The target was DprA-like DNA processing chain A, from unclassified Caudoviricetes.

Target sequence: MTRVLVTGGRHYEDEQRVILELAKFVARYGETLIVIHGDCPTGADRFANTFCETFKVPMLKWPAKWDQFGKSAGYRRNAHMLKYGQPTHGLVFPGGEGTAHMRKLMEDDGDIDVCVIP

Starting nanobody, numbered sequentially along the chain: QVQLQESGGGLVMTGGSLRLSCAVSGRTSSIKILAWFRQAPGKEREFVSGMIAKYDVPYSADSVKDRFTISRDKTKNTVYLQMNSLKPEDTAVYYCAASTSNALKLSQKAKYIDYWGQGTQVTVSS

Backbone model:
């Protein structure tokens, strides 16, 4: 089962690039693909969400609990995505500190195939 | 309601190139996914390359992804398959295909394709 975790900045604007990279995963892994993302209402997460809804790709969403944890909510959500989402692949779009944090968690895991999009 | 007509097939030597064309006509606004499939003798039709029509986003099967490229000329309503570094195992009848569904995973399966061309033979000799 292929579980690709999408991460990227909330200001990332290149929706066509997100569609292109995810379509490659669908072509390669098809029946076994699940997309994991942080359910941010903007940026790479929003584009991944729209892709999955439009093209009927299963997904797991991990929204941050901003009301409960404030500034640390994104980092906590990232740790939960790794621990409970159990991604096999990472797809990293340009972003800020939260994206860098998620990327480092996946790289430090050692068993995740991480693709960084320039 | 949608008509697909392939051309450009033929005989080519191993290592050679061919470009297939598919003229698309009829109710083309209903098409969500354009694709190429192929069928080798004694085998079932298999997915080769596809394109998400709304965004012109291409994708290909792993077996051909570095050698084959799908593209489209919207002004001519024509879809292309550029095939490079051809091998004898690429010998097949190639079909242009179209789906009216956004179900991207299912569009890689022949039984969920809505429209087919009549096919064009590609033969790769040693």
């Amino acid at each position: 089962m292929t579980r690709v975790l999408v991460t990227g900045g909330r200001h990332y604007e290149d929706e066509q690039r997100v569609i292109l990279e995810l379509a490659k995963f669908v072509a390669r892994y098809g029946e076994t693909l699940i997309v994991i993302h942080g359910d941010c209402p903007t940026g790479a997460d929003r584009f991944a969400n729209t892709f999955c809804e439009t093209f009927k790709v299963p997904m797991l969403k991990w929204p941050a609990k901003w009301d409960q944890f404030g500034k640390s909510a994104g980092y906590r959500r990232n740790a939960h995505m790794l621990k409970y989402g159990q991604p096999t692949h990472g797809l990293v779009f340009p972003g800020g500190e939260g994206t860098a944090h998620m990327r480092k968690l996946m790289e430090d895991d050692g068993d995740i195939d991480v693709c960084v999009i320039p | 309601q949608v008509q697909l007509q392939e051309s450009g097939g033929g005989l080519v030597m191993t290592g050679g190139s061919l470009r297939l064309s598919c003229a698309v006509s009829g109710r083309t606004s209903s098409i969500k996914i354009l694709a190429w499939f192929r069928q080798a003798p004694g085998k079932e039709r298999e997915f080769v390359s596809g394109m998400i029509a709304k965004y012109d986003v291409p994708y290909s099967a792993d077996s051909v992804k570095d050698r084959f490229t799908i593209s489209r000329d919207k002004t001519k309503n024509t879809v292309y398959l550029q095939m490079n570094s051809l091998k004898p195992e690429d010998t097949a009848v190639y079909y242009c295909a179209a789906s009216t569904s956004n179900a991207l995973k299912l569009s890689q399966k022949a039984k969920y394709i809505d429209y087919w061309g009549q096919g064009t033979q590609v033969t790769v000799s040693s």

Every structure and change in binding described here came from a computer prediction, and none was measured at the bench.

## Round 1: Y59N

We began in the nanobody's CDR2 with Y59N, which was predicted to impair binding severely. The tyrosine had rested against A23 and A27 on a target helix, where small side chains leave room for a broad ring. With asparagine, the nanobody could no longer be placed with confidence. Presumably the short, polar amide could not cover that nonpolar surface. The starting design remained our baseline.

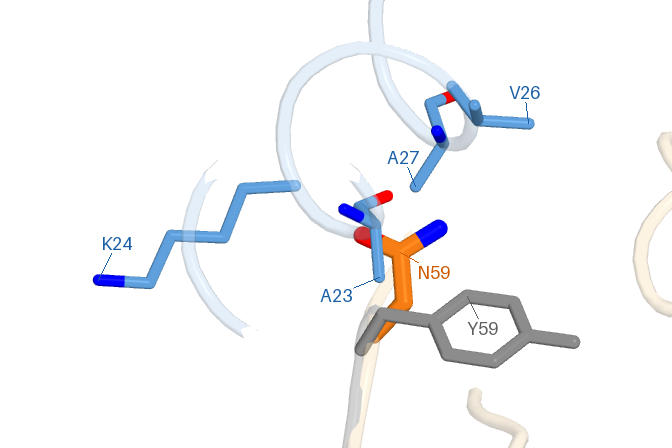
Y59N overlaid on the earlier pose, with the old side chain gray, the new one orange, and target A23, K24, V26 and A27 blue. Throughout, dashed lines are the polar contacts of just the one model drawn; the text goes by what most predictions agree on, which may be fewer bonds.

## Round 2: L104I

Over in CDR3, L104I was expected to hurt badly. The leucine had nestled among target A23, V26, F51 and F55, while its backbone hydrogen-bonded to the backbone of F55. Isoleucine has the very same atoms, yet it gave no reliable pose. Moving the branch closer to the backbone may have spoiled the fit.

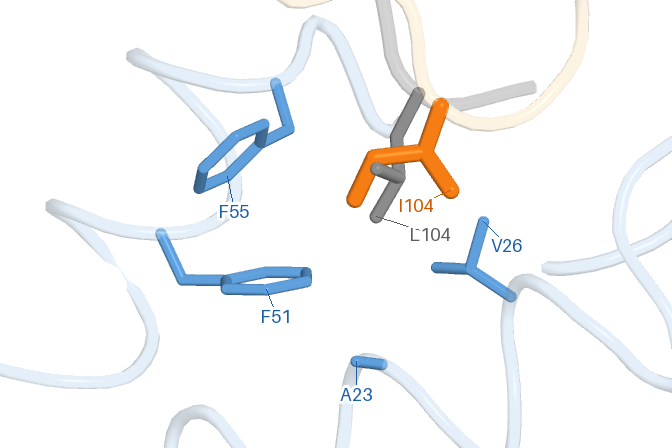
L104I with target A23, V26, F51 and F55.

## Round 3: L104V

L104V, too, was predicted to impair binding greatly. Again the pose was too uncertain to read contacts from. Valine shares isoleucine's early branch and is shorter, so both results suggested that the patch around target F51 and F55 needed leucine's shape as well as its hydrophobicity. Leucine stayed.

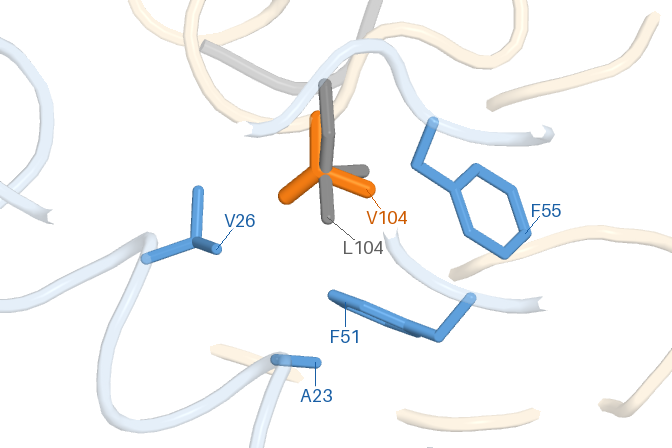
L104V overlaid on the earlier pose, beside target A23, V26, F51 and F55.

## Round 4: A110E

Further along CDR3 came A110E, an edit expected to hurt. The alanine had made no consistent contact with the target, and the glutamate variant had no dependable placement, so contacts could not explain this one. A larger, charged side chain might have disturbed the loop itself. The baseline stood.

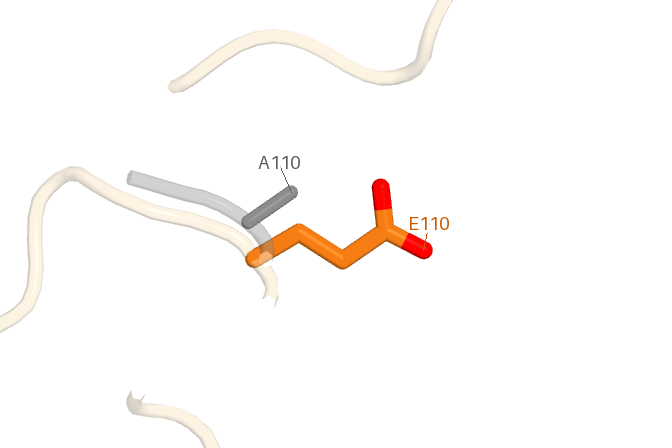
A110E, with no target residue near enough to be drawn.

## Round 5: K105I

K105I, also in CDR3, was predicted to improve binding substantially. Lysine had touched only G30, in a target loop. Isoleucine kept that contact and added packing against target E31 and V57. You might have preferred a lysine near a glutamate, but it had formed no salt bridge there, and a compact hydrophobic group apparently filled the space better. This became the baseline.

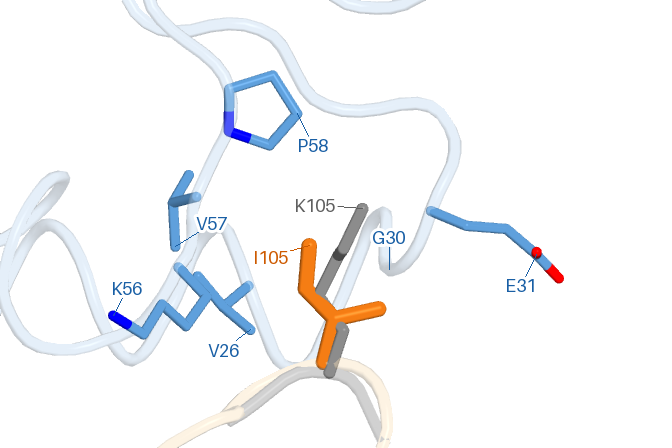
K105I among target V26, G30, E31, K56, V57 and P58.

## Round 6: N102E

On that new baseline, N102E was expected to hurt a great deal. This CDR3 asparagine had lain against target T54 and F55, whereas glutamate only grazed them. Nearby, the nanobody's L104 lost its contact with target V26. The extra length or charge seemed to unsettle the neighboring packing as well, and the edit was dropped.

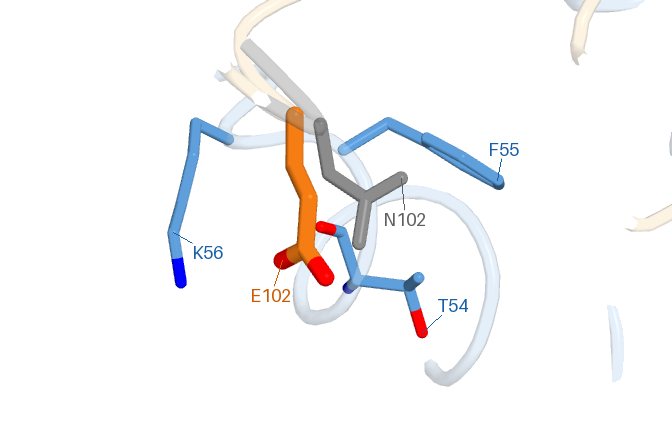
N102E beside target T54, F55 and K56.

## Round 7: I105Y

Back at position 105, I105Y was predicted to impair binding sharply. Tyrosine still met target G30 and E31, but gave up isoleucine's contact with V57. A bigger side chain had bought no extra packing, perhaps because a long, flat ring fitted poorly between those target loops. Isoleucine was retained.

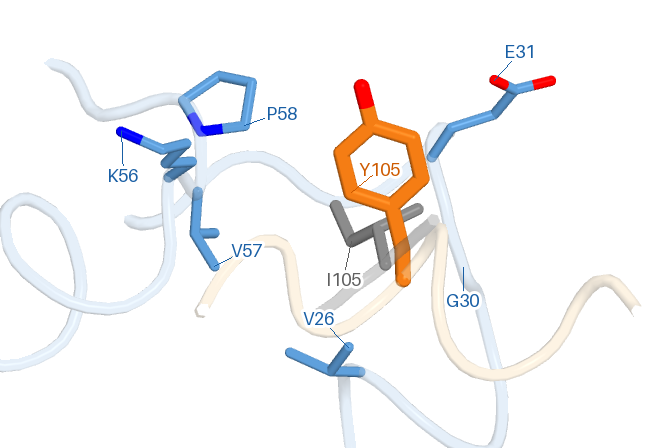
I105Y with target V26, G30, E31, K56, V57 and P58.

## Round 8: Y55W

An aromatic swap in CDR2, Y55W, was expected to hurt considerably. Both rings leaned on target I19 and F55, but with tryptophan the hydrogen bond from this residue's backbone to target Q16 disappeared. So a side-chain edit had cost a backbone interaction, possibly because the loop shifted to accommodate the bulkier ring. The baseline kept its tyrosine.

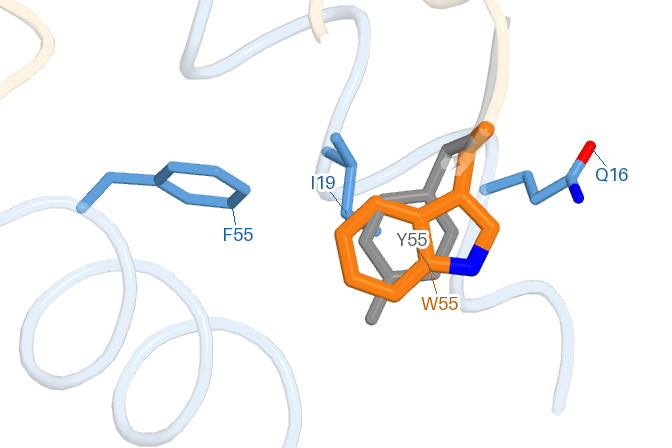
Y55W next to target Q16, I19 and F55.

## Round 9: A103N

A103N, in CDR3, was expected to help. Alanine had merely brushed target F55 and K56, while asparagine settled against K56. No new hydrogen bond appeared, so the likeliest reason was added reach, from a polar group comfortable beside a lysine. The edit joined K105I in the baseline.

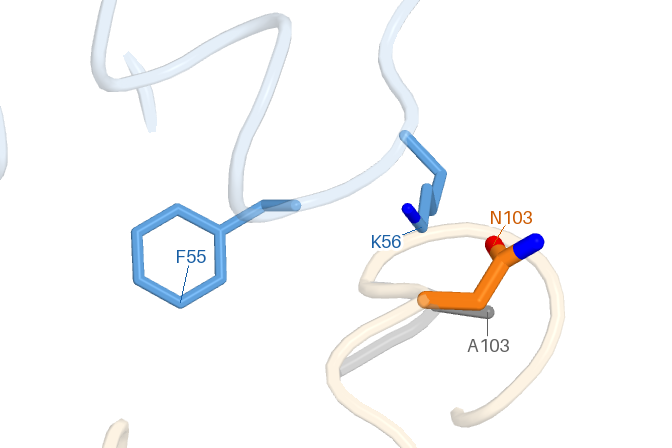
A103N alongside target F55 and K56.

## Round 10: I105G

Removing a side chain with I105G was predicted to impair binding heavily. In this baseline, isoleucine had packed against target G30 and E31; glycine managed only a glancing touch on V26. Elsewhere, the nanobody's Q108 gained contact with target A27, but its Y55 lost the backbone hydrogen bond to target Q16. Lost packing and a more flexible loop may have shifted the wider interface. The edit was discarded.

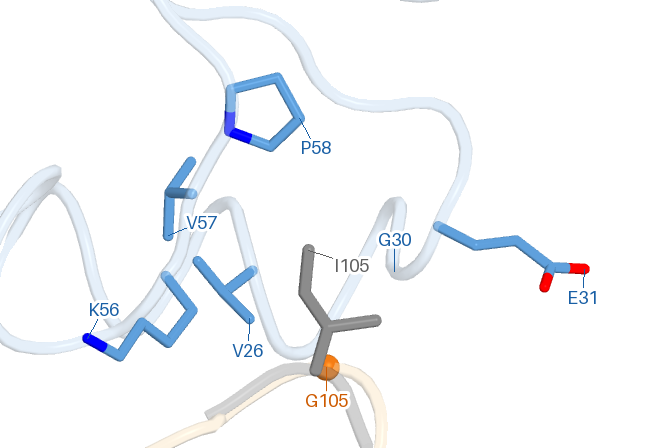
I105G amid target V26, G30, E31, K56, V57 and P58.

## Round 11: Q108L

With Q108L, binding was predicted to improve. The CDR3 glutamine had hydrogen-bonded to the backbone of target V26. Leucine surrendered that bond and packed against V26 and A27, while the nanobody's I105 regained a contact with target V57 that had lapsed after A103N. On this nonpolar stretch of helix, hydrophobic packing was apparently worth more than the hydrogen bond. Q108L was carried forward.

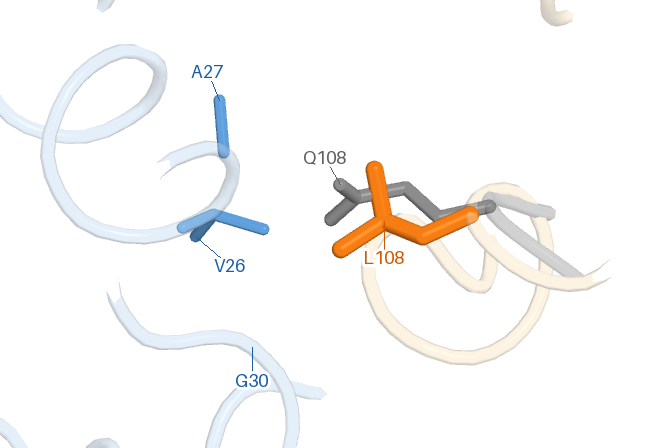
Q108L with target V26, A27 and G30.

## Round 12: I105G

I105G returned, now alongside L108, and was again expected to hurt, though by a smaller margin. Isoleucine's packing against target G30, E31 and V57 gave way to faint contact with V26. The new leucine may have cushioned the loss, but the baseline with isoleucine still came out ahead.

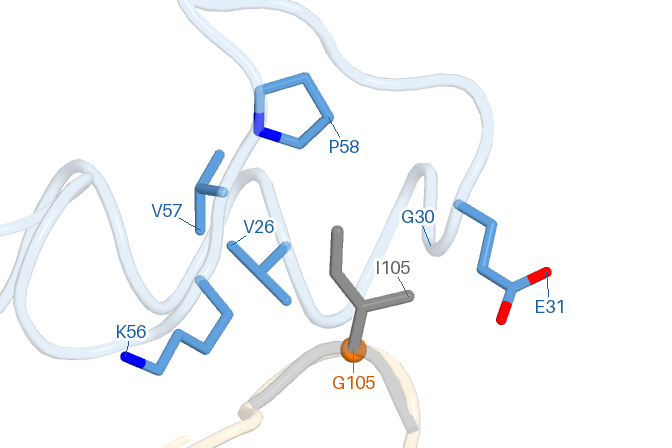
I105G shown with target V26, G30, E31, K56, V57 and P58.

## Round 13: N103D

N103D was predicted to leave binding about the same. Aspartate lay against target K56, as asparagine had. A negative charge beside lysine sounds attractive, but no salt bridge emerged, which suggested that the similar size of these side chains mattered more than their charge. Asparagine stayed in the baseline.

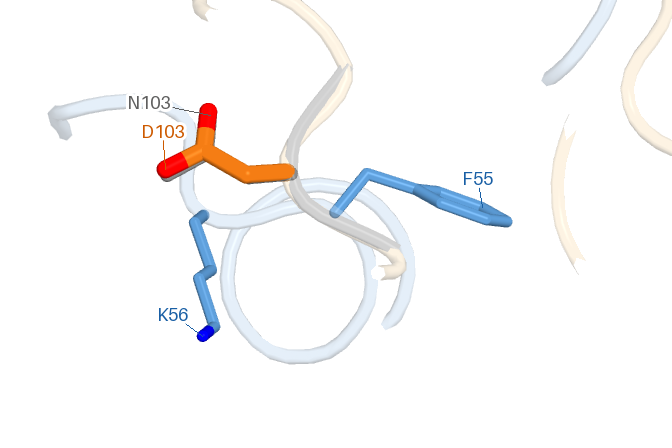
N103D near target F55 and K56.

## Round 14: K109T

The CDR3 edit K109T was expected neither to help nor to hurt. Lysine had formed a salt bridge with target E31, and threonine made no lasting contact at all. Why so little effect? Charged groups give up favorable interactions with water when they pair, so the bridge may have offered little net gain. The baseline was unchanged.

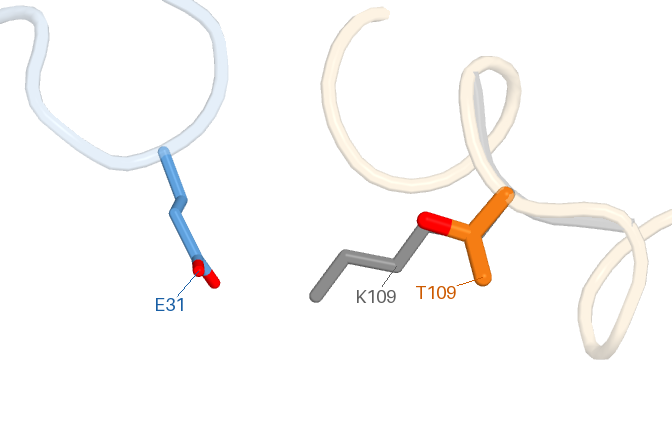
K109T and target E31.

## Round 15: K109N

Predicted binding also held roughly steady with K109N. Asparagine likewise lost the salt bridge to target E31 and found no stable partner in its place. That two different neutral residues were tolerated strengthened the case that the bridge was dispensable. Neither offered an advantage, so lysine remained.

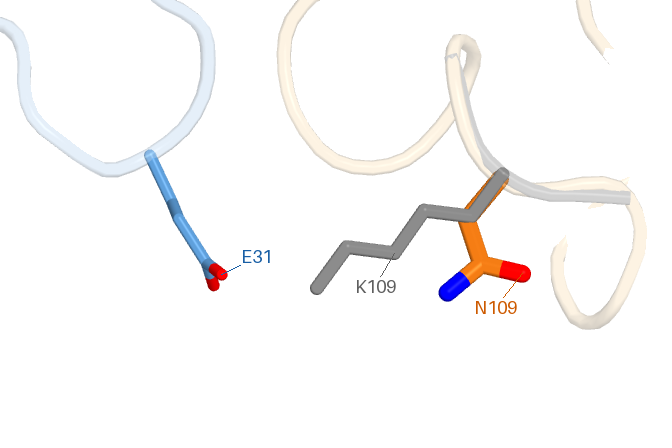
K109N and target E31.

## What the predictions favored

The best design carried A103N+K105I+Q108L, all in CDR3. It had a confidently modelled interface and was predicted to bind far better than the starting nanobody.

Final sequence: QVQLQESGGGLVMTGGSLRLSCAVSGRTSSIKILAWFRQAPGKEREFVSGMIAKYDVPYSADSVKDRFTISRDKTKNTVYLQMNSLKPEDTAVYYCAASTSNNLILSLKAKYIDYWGQGTQVTVSS

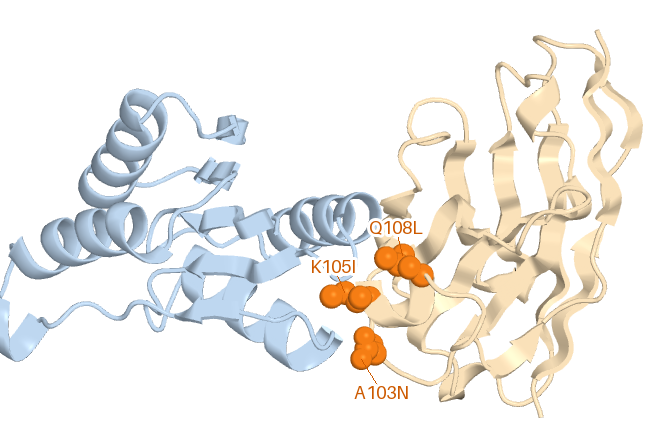
The whole final complex, with the target pale blue, the nanobody pale orange, and the side chains from A103N+K105I+Q108L as orange spheres.

So what did this target want? Above all, the predictions favored well-fitted aliphatic side chains in CDR3: leucine at 104 against target V26, F51 and F55, isoleucine at 105 against G30, E31 and V57, and leucine at 108 against V26 and A27. Beside them, they favored short polar residues, with asparagine at 102 against target T54 and F55, and asparagine or aspartate at 103 against K56.

In CDR2, they favored keeping tyrosine at 55, with its backbone bond to target Q16, and at 59, over target A23 and A27. The nanobody's I52 and V57 added hydrophobic packing, and its framework D62 formed a salt bridge with target R28, although no edit tested their importance. The bridge from nanobody K109 appeared optional.

The predictions argued against isoleucine or valine at 104, glycine or tyrosine at 105, glutamate at 102 or 110, tryptophan at 55 and asparagine at 59. On this surface, matching a side chain's shape to its site seemed to count for more than staying within a chemical family.